Nanobody design against a deoxyguanosinetriphosphate triphosphohydrolase from Bacilli

Target sequence: MAYKDEQLHEEKVFKDPVHRYVHVRDRVIWDLVGTKEFQRLRRIKQLGTSFLTFHGAEHSRLNHSLGVYEIVRRILINFEDRPKWNQEERLLCLCAALLHDLGHGPFSHSFEKVFKLDHEEFTRQIILGDTEVHQVLSKVSEGFPQKVADVINKTYHDNW

Starting nanobody (both chains numbered sequentially): QVQLQESGGGSVQAGGSLTLSCAASGYTDGIEMMGWFRQAPGKENEGVAAILVDVGATTYADSVKGRFTISRDNAKDTVYLRMNSLKPEDTAIYYCASAAYDYYTGGNKEYWGQGTQVTVSS

Every structure and binding effect described here was predicted by computation, not measured.

Candidate 1. The mutations p.Val55Glu and p.Thr59Phe changed CDR2 of the starting nanobody, the first reference. Val55 had rested against target Glu37 and Ile126, and Thr59 against target Phe115 and Phe122. Their predicted effect was to weaken binding greatly. No reliable pose emerged. Glutamate may have been repelled by target Glu37, or phenylalanine may have been too bulky, but the effects could not be separated.

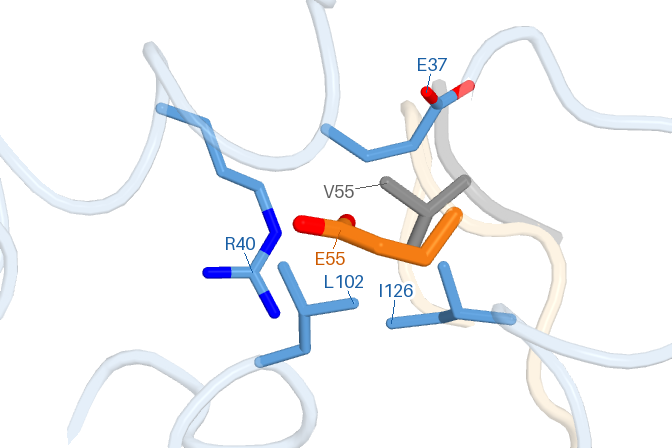
The p.Val55Glu variant overlaid on the reference pose near target Glu37, Arg40 and Ile126, with the old side chain gray, the new one orange and target residues blue. The close-ups each come from a single predicted structure, whose polar contacts are dashed; the text follows the consensus of the predictions, so the two can differ.

Candidate 2. In CDR3, p.Tyr101Ile replaced a tyrosine that only grazed target Arg43. Predicted affinity turned out about the same, and the reference was kept. Isoleucine lay against target Arg43 and Pro106, while nanobody Gly106 lost its backbone hydrogen bond to target Lys45. The gain and loss may have cancelled.

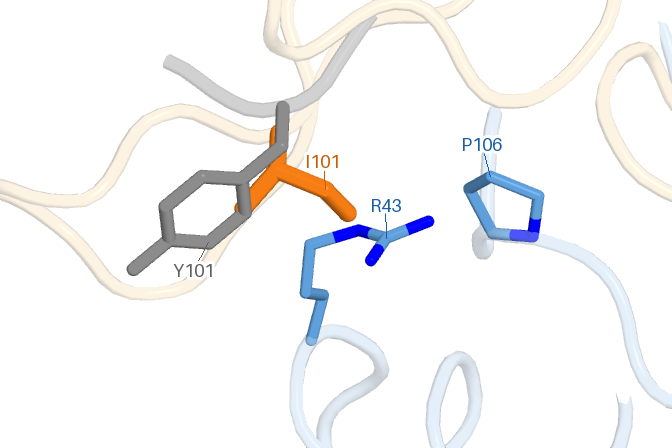
Mutation p.Tyr101Ile with target Arg43 and Pro106.

Candidate 3. The CDR2 mutation p.Ala57Phe enlarged a residue sitting against Phe122 and Gln125 on a target helix. In predicted binding, the reference held a large advantage. Phenylalanine touched the same residues, but nanobody Leu52 and Thr59 lost target Phe122, and the Thr58 backbone lost its hydrogen bond to target Gln125. The ring probably pushed CDR2 away from the helix.

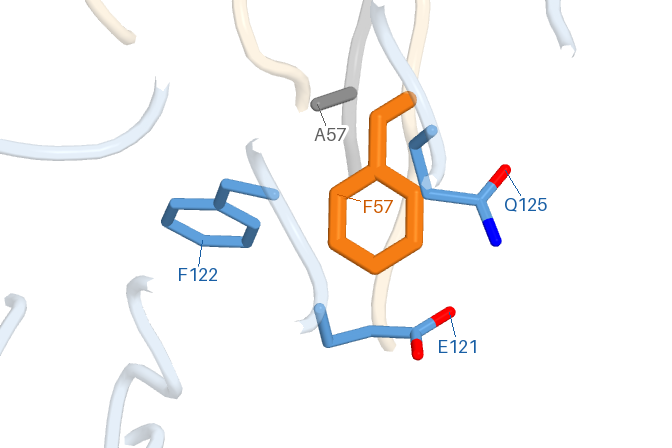
Mutation p.Ala57Phe with target Glu121, Phe122 and Gln125.

Candidate 4. This combined p.Met33Ile in CDR1 with p.Thr105Ser and p.Gly106Lys in CDR3. Met33 had touched target Pro106, Phe111 and Phe122; Thr105 had no lasting contact; Gly106 had made the backbone bond to target Lys45. Together they were predicted to strengthen binding, and the candidate became the reference. Ile33 met target Phe107, Phe111, Leu117 and Phe122, and nanobody Ala99 and Asn108 also reached Phe107. Ser105 and Lys106 made no stable contact. A branched hydrophobic side chain plausibly suited this aromatic patch, although no mutation was tested alone.

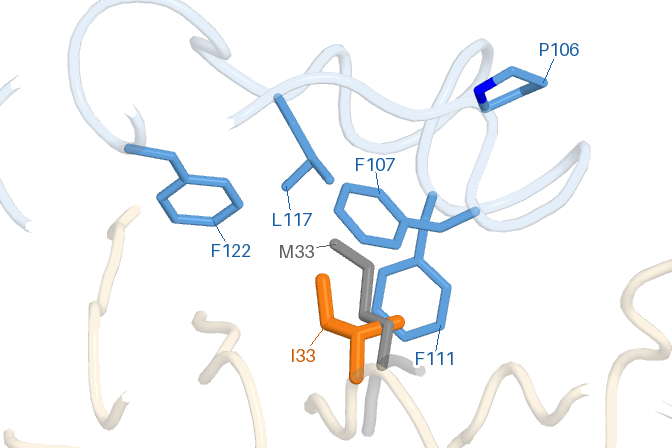
Mutation p.Met33Ile with target Pro106, Phe107, Phe111, Leu117 and Phe122.

Candidate 5. The mutation p.Gly107Glu altered a CDR3 glycine with no lasting target contact. Predicted affinity came out lower. Glutamate found no partner either, while nanobody Ile33 lost target Phe122 and Tyr101 lost target Arg43. The loop may have needed glycine's backbone freedom, though the contacts gave no direct explanation.

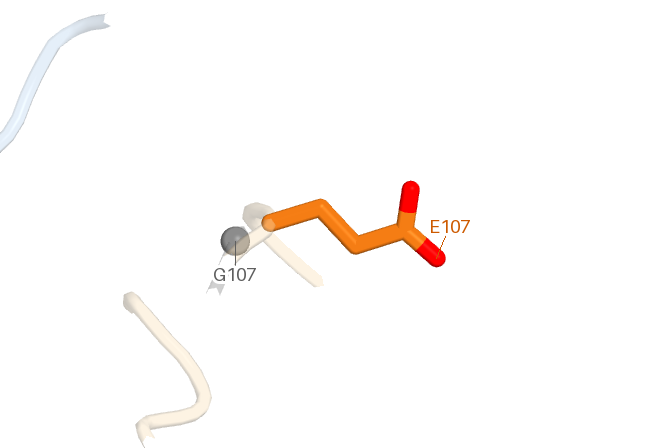
Mutation p.Gly107Glu, with no target residue near enough to draw.

Candidate 6. Here p.Ala57Tyr and p.Thr58Gly in CDR2 accompanied p.Tyr101Arg in CDR3. Ala57 had touched target Phe122 and Gln125, the Thr58 backbone had bonded to Gln125, and Tyr101 had leaned on target Arg43. The predicted comparison strongly favored the reference. Tyr57 kept alanine's partners, Gly58 lost the bond, and Arg101 lay against target Arg43 and Ile44. Crowding at 57 would agree with candidate 3, but glycine's flexibility or the adjacent positive charges could also have contributed.

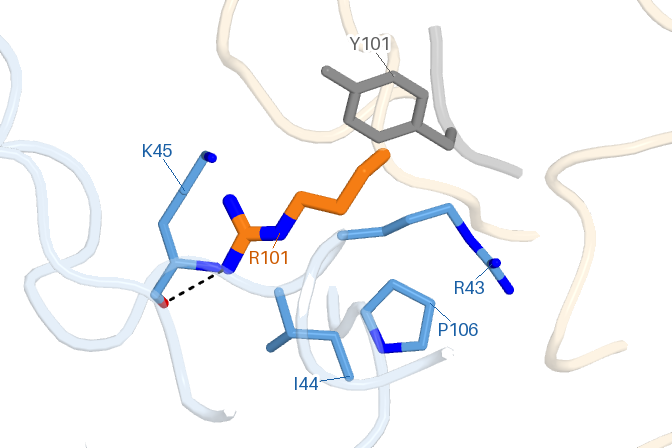
Mutation p.Tyr101Arg with target Arg43, Ile44, Lys45 and Pro106.

Candidate 7. In CDR2, p.Thr59Asp replaced the threonine lying against target Phe115 and Phe122. Its predicted effect was much weaker binding. Aspartate hydrogen-bonded to the backbone of target Leu117 and kept Phe122 but gave up Phe115. Nanobody Ile33, Ala99 and Tyr101 also lost contacts. In this setting, the new bond apparently did not repay the cost of placing a charge beside aromatic rings.

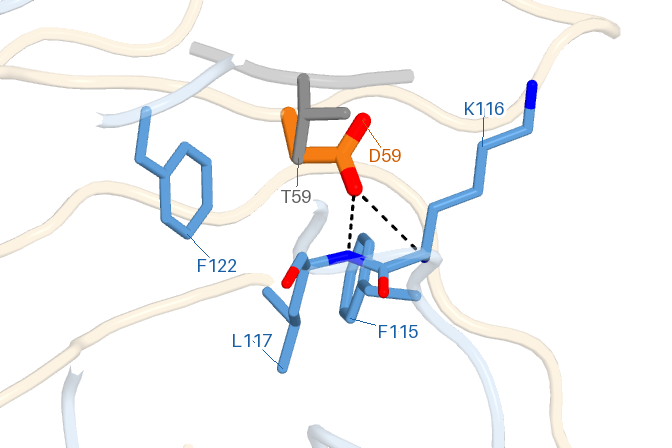
Mutation p.Thr59Asp with target Phe115, Lys116, Leu117 and Phe122.

Candidate 8. This carried p.Glu32Asp and p.Ile33Leu in CDR1 and p.Leu52Val in CDR2. Glu32 had formed a salt bridge with target Arg43, Ile33 had occupied the aromatic patch, and Leu52 had touched target Phe107 and Phe122. Modelled affinity was lower. Asp32 paired with target Arg40 instead, Leu33 retained only target Phe111, and Val52 touched target Arg40 and Phe122. Positions 33, 52, 99 and 108 all lost target Phe107, suggesting that these conservative changes together loosened the hydrophobic fit.

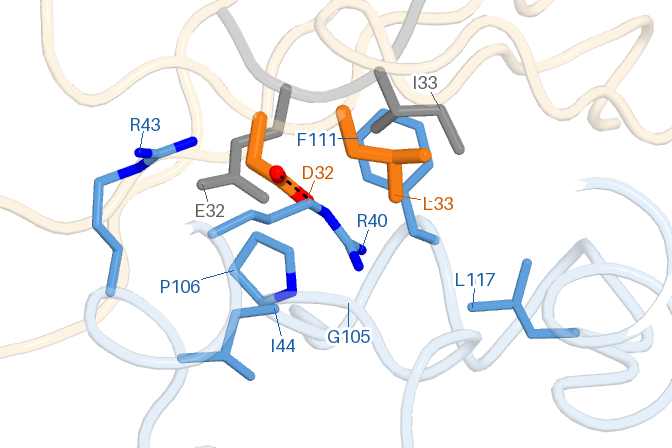
Mutations p.Glu32Asp and p.Ile33Leu with target residues including Arg40, Arg43, Pro106 and Phe111.

Candidate 9. The mutations p.Gly35Asn in CDR1 and p.Ala97Ser in CDR3 changed small residues facing target Phe111, which Gly35 brushed and Ala97 rested on. The reference was far ahead in predicted binding. Asn35 pressed against the ring, Ser97 had no stable contact, and framework Phe37 lost target Phe115. Polar groups were probably poor neighbors for Phe111, though either mutation could have been responsible.

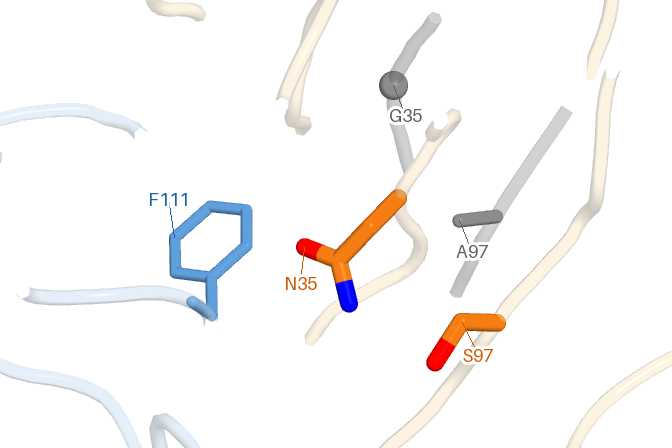
Mutations p.Gly35Asn and p.Ala97Ser with target Phe111.

Candidate 10. In CDR2, p.Asp54Gly removed a side chain that just reached target Lys36, and p.Thr58Glu changed the residue whose backbone bonded to target Gln125. The pair was predicted to weaken binding sharply. Gly54 made no lasting contact, and the bond from position 58 survived. Farther away, nanobody Asn108 lost target Phe107 and Ile33 lost target Phe122. The local contacts did not explain so large a decline.

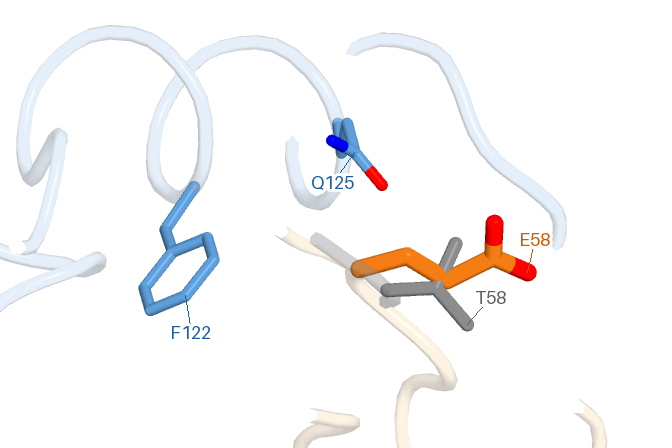
Mutation p.Thr58Glu with target Phe122 and Gln125.

Candidate 11. This paired p.Thr59Asp in CDR2 with p.Ala100Asp in CDR3. Thr59 had touched target Phe115 and Phe122, whereas Ala100 had no lasting contact. Predicted affinity turned out higher, making this the reference. Asp59 now kept both rings and hydrogen-bonded to the backbone of target Lys116 and Leu117. Nanobody Asp29 gained a backbone bond to target Arg43, while Glu32 traded its Arg43 salt bridge for contact with target Phe107. Since p.Thr59Asp alone had fared badly on the same reference, Asp100 made the difference in this pairing. It had no stable target contact, so it may have acted through loop shape or overall charge.

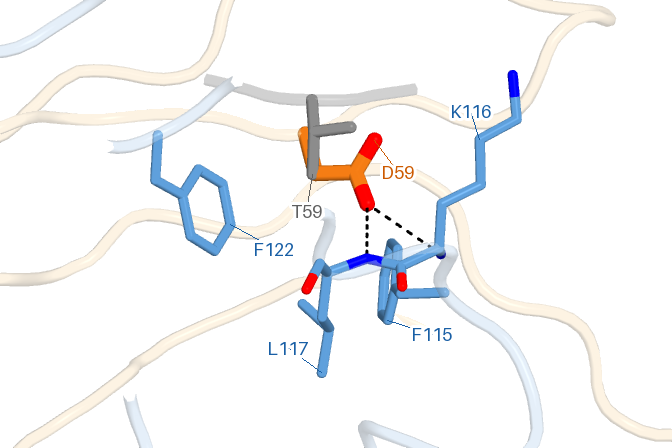
Mutation p.Thr59Asp with target Phe115, Lys116, Leu117 and Phe122.

Candidate 12. CDR3 received p.Ala97Gly, p.Ala99Phe and p.Glu110Lys. Both alanines had touched target Phe111, and Glu110 had hydrogen-bonded to target Ser108 and Ser110. Predicted binding favored the reference by a wide margin. The variant could not be placed reliably. A cavity at 97, crowding at 99 and the loss of a hydrogen-bond acceptor at 110 were all possible causes.

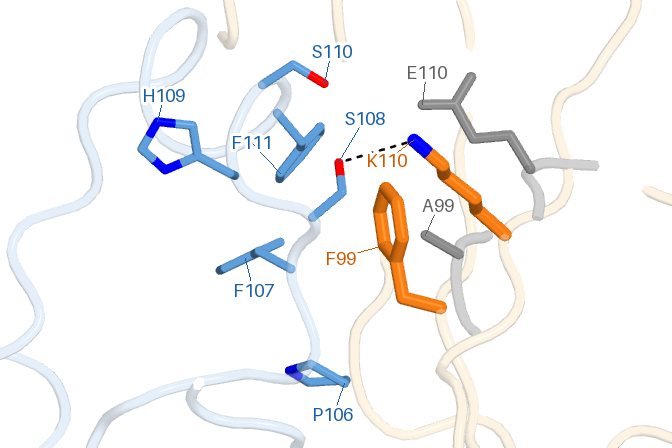
Mutations p.Glu110Lys and p.Ala99Phe with target residues including Ser108, Ser110 and Phe111.

Candidate 13. The single mutation p.Ala99Val enlarged a CDR3 alanine resting on target Phe111. It was predicted to weaken binding greatly. Valine reached target Pro106 and Ser108 as well as Phe111, and nanobody Glu32 regained its salt bridge to target Arg43. However, Glu32 left target Phe107, and nanobody Asp29 lost its backbone bond. Even this modest extra bulk seemed to shift the fit, despite the added contacts.

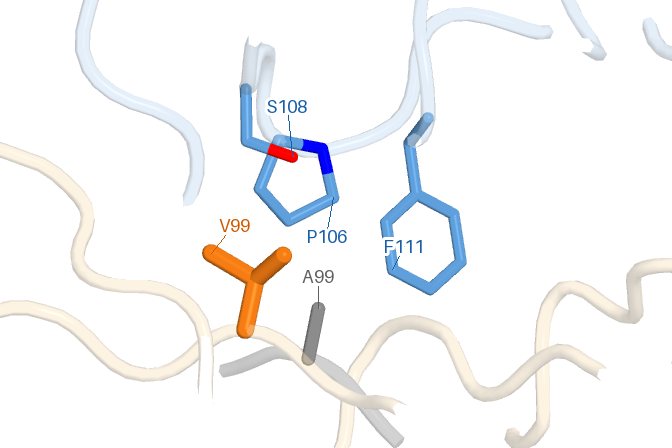
Mutation p.Ala99Val with target Pro106, Ser108 and Phe111.

Candidate 14. In CDR3, p.Lys109Pro replaced a lysine with no lasting target contact. Computed affinity came out higher, and this became the reference. Proline had no stable contact either, but its neighbors gained some: Asn108 with target Phe107 and Glu110 with target Ser110. Proline restricts the backbone and may have held both in a favorable position.

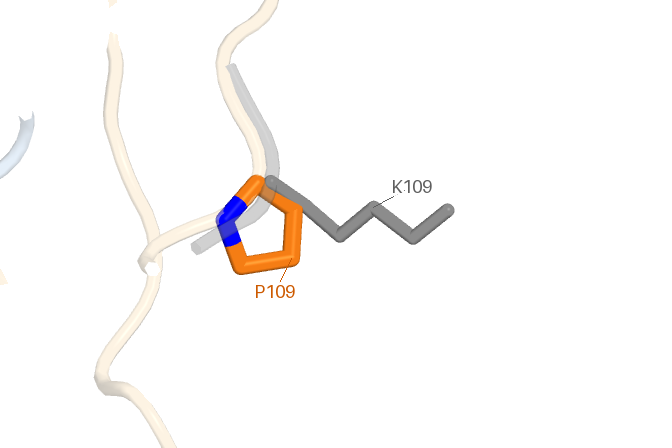
Mutation p.Lys109Pro, with no target residue near enough to draw.

Candidate 15. The mutations p.Ile33Ser, p.Val55Phe and p.Glu110Asn spanned all three CDRs. Ile33 had touched target Phe111, Val55 had touched target Glu37 and Ile126, and Glu110 had bonded to target Ser108, His109 and Ser110. The reference had a large predicted advantage. No dependable pose was found. Lost hydrophobic contact at 33, excess bulk at 55 or weaker hydrogen bonding at 110 could each have contributed.

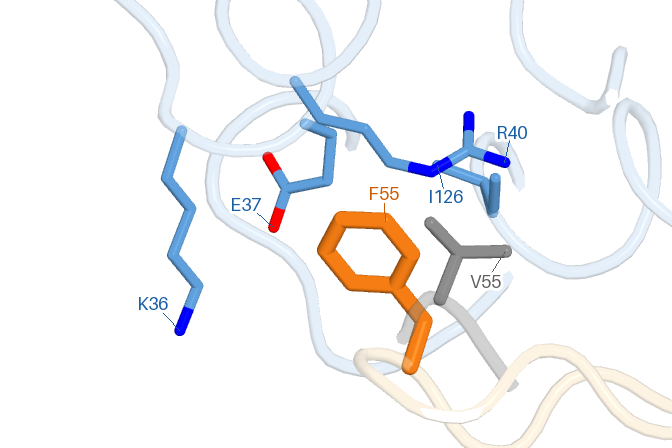
Mutation p.Val55Phe with target Lys36, Glu37, Arg40 and Ile126.

Candidate 14 was the best design overall, with a confidently modelled interface and far better predicted binding than the start. It carried p.Met33Ile, p.Thr59Asp, p.Ala100Asp, p.Thr105Ser, p.Gly106Lys and p.Lys109Pro.

Final sequence: QVQLQESGGGSVQAGGSLTLSCAASGYTDGIEIMGWFRQAPGKENEGVAAILVDVGATDYADSVKGRFTISRDNAKDTVYLRMNSLKPEDTAIYYCASADYDYYSKGNPEYWGQGTQVTVSS

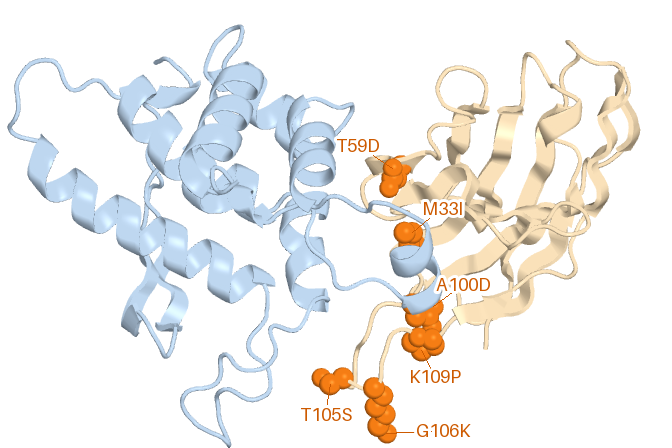
The final complex, with the target pale blue, the nanobody pale orange and side chains differing from the start as orange spheres.

The predictions favored a close hydrophobic fit around target Phe107, Phe111, Phe115 and Phe122. Nanobody Ile33, Phe37, Ala50 and Leu52 supplied much of it, with small alanines at 57, 97 and 99, and Val55 against target Glu37 and Ile126.

Around that core, the models favored acidic nanobody residues. Glu110 bonded to target Ser108, His109 and Ser110, while Glu32, Asp54 and Asp62 paired with target Arg40, Arg43 and Lys116, respectively. Asp59 bonded to the backbone of target Lys116 and Leu117, but was favored only alongside Asp100. The backbones of nanobody Asp29 and Thr58 held target Arg43 and Gln125. In CDR3, Gly107 and Pro109 were preferred without stable contacts of their own, probably for loop shape.

The clearest changes to avoid, by prediction, were an aromatic ring at nanobody position 57, extra bulk at 99, glutamate at 107 and Asp59 without Asp100. Polar residues facing target Phe111 and replacements of nanobody Val55 or Glu110 were also disfavored, but were tested only in combinations.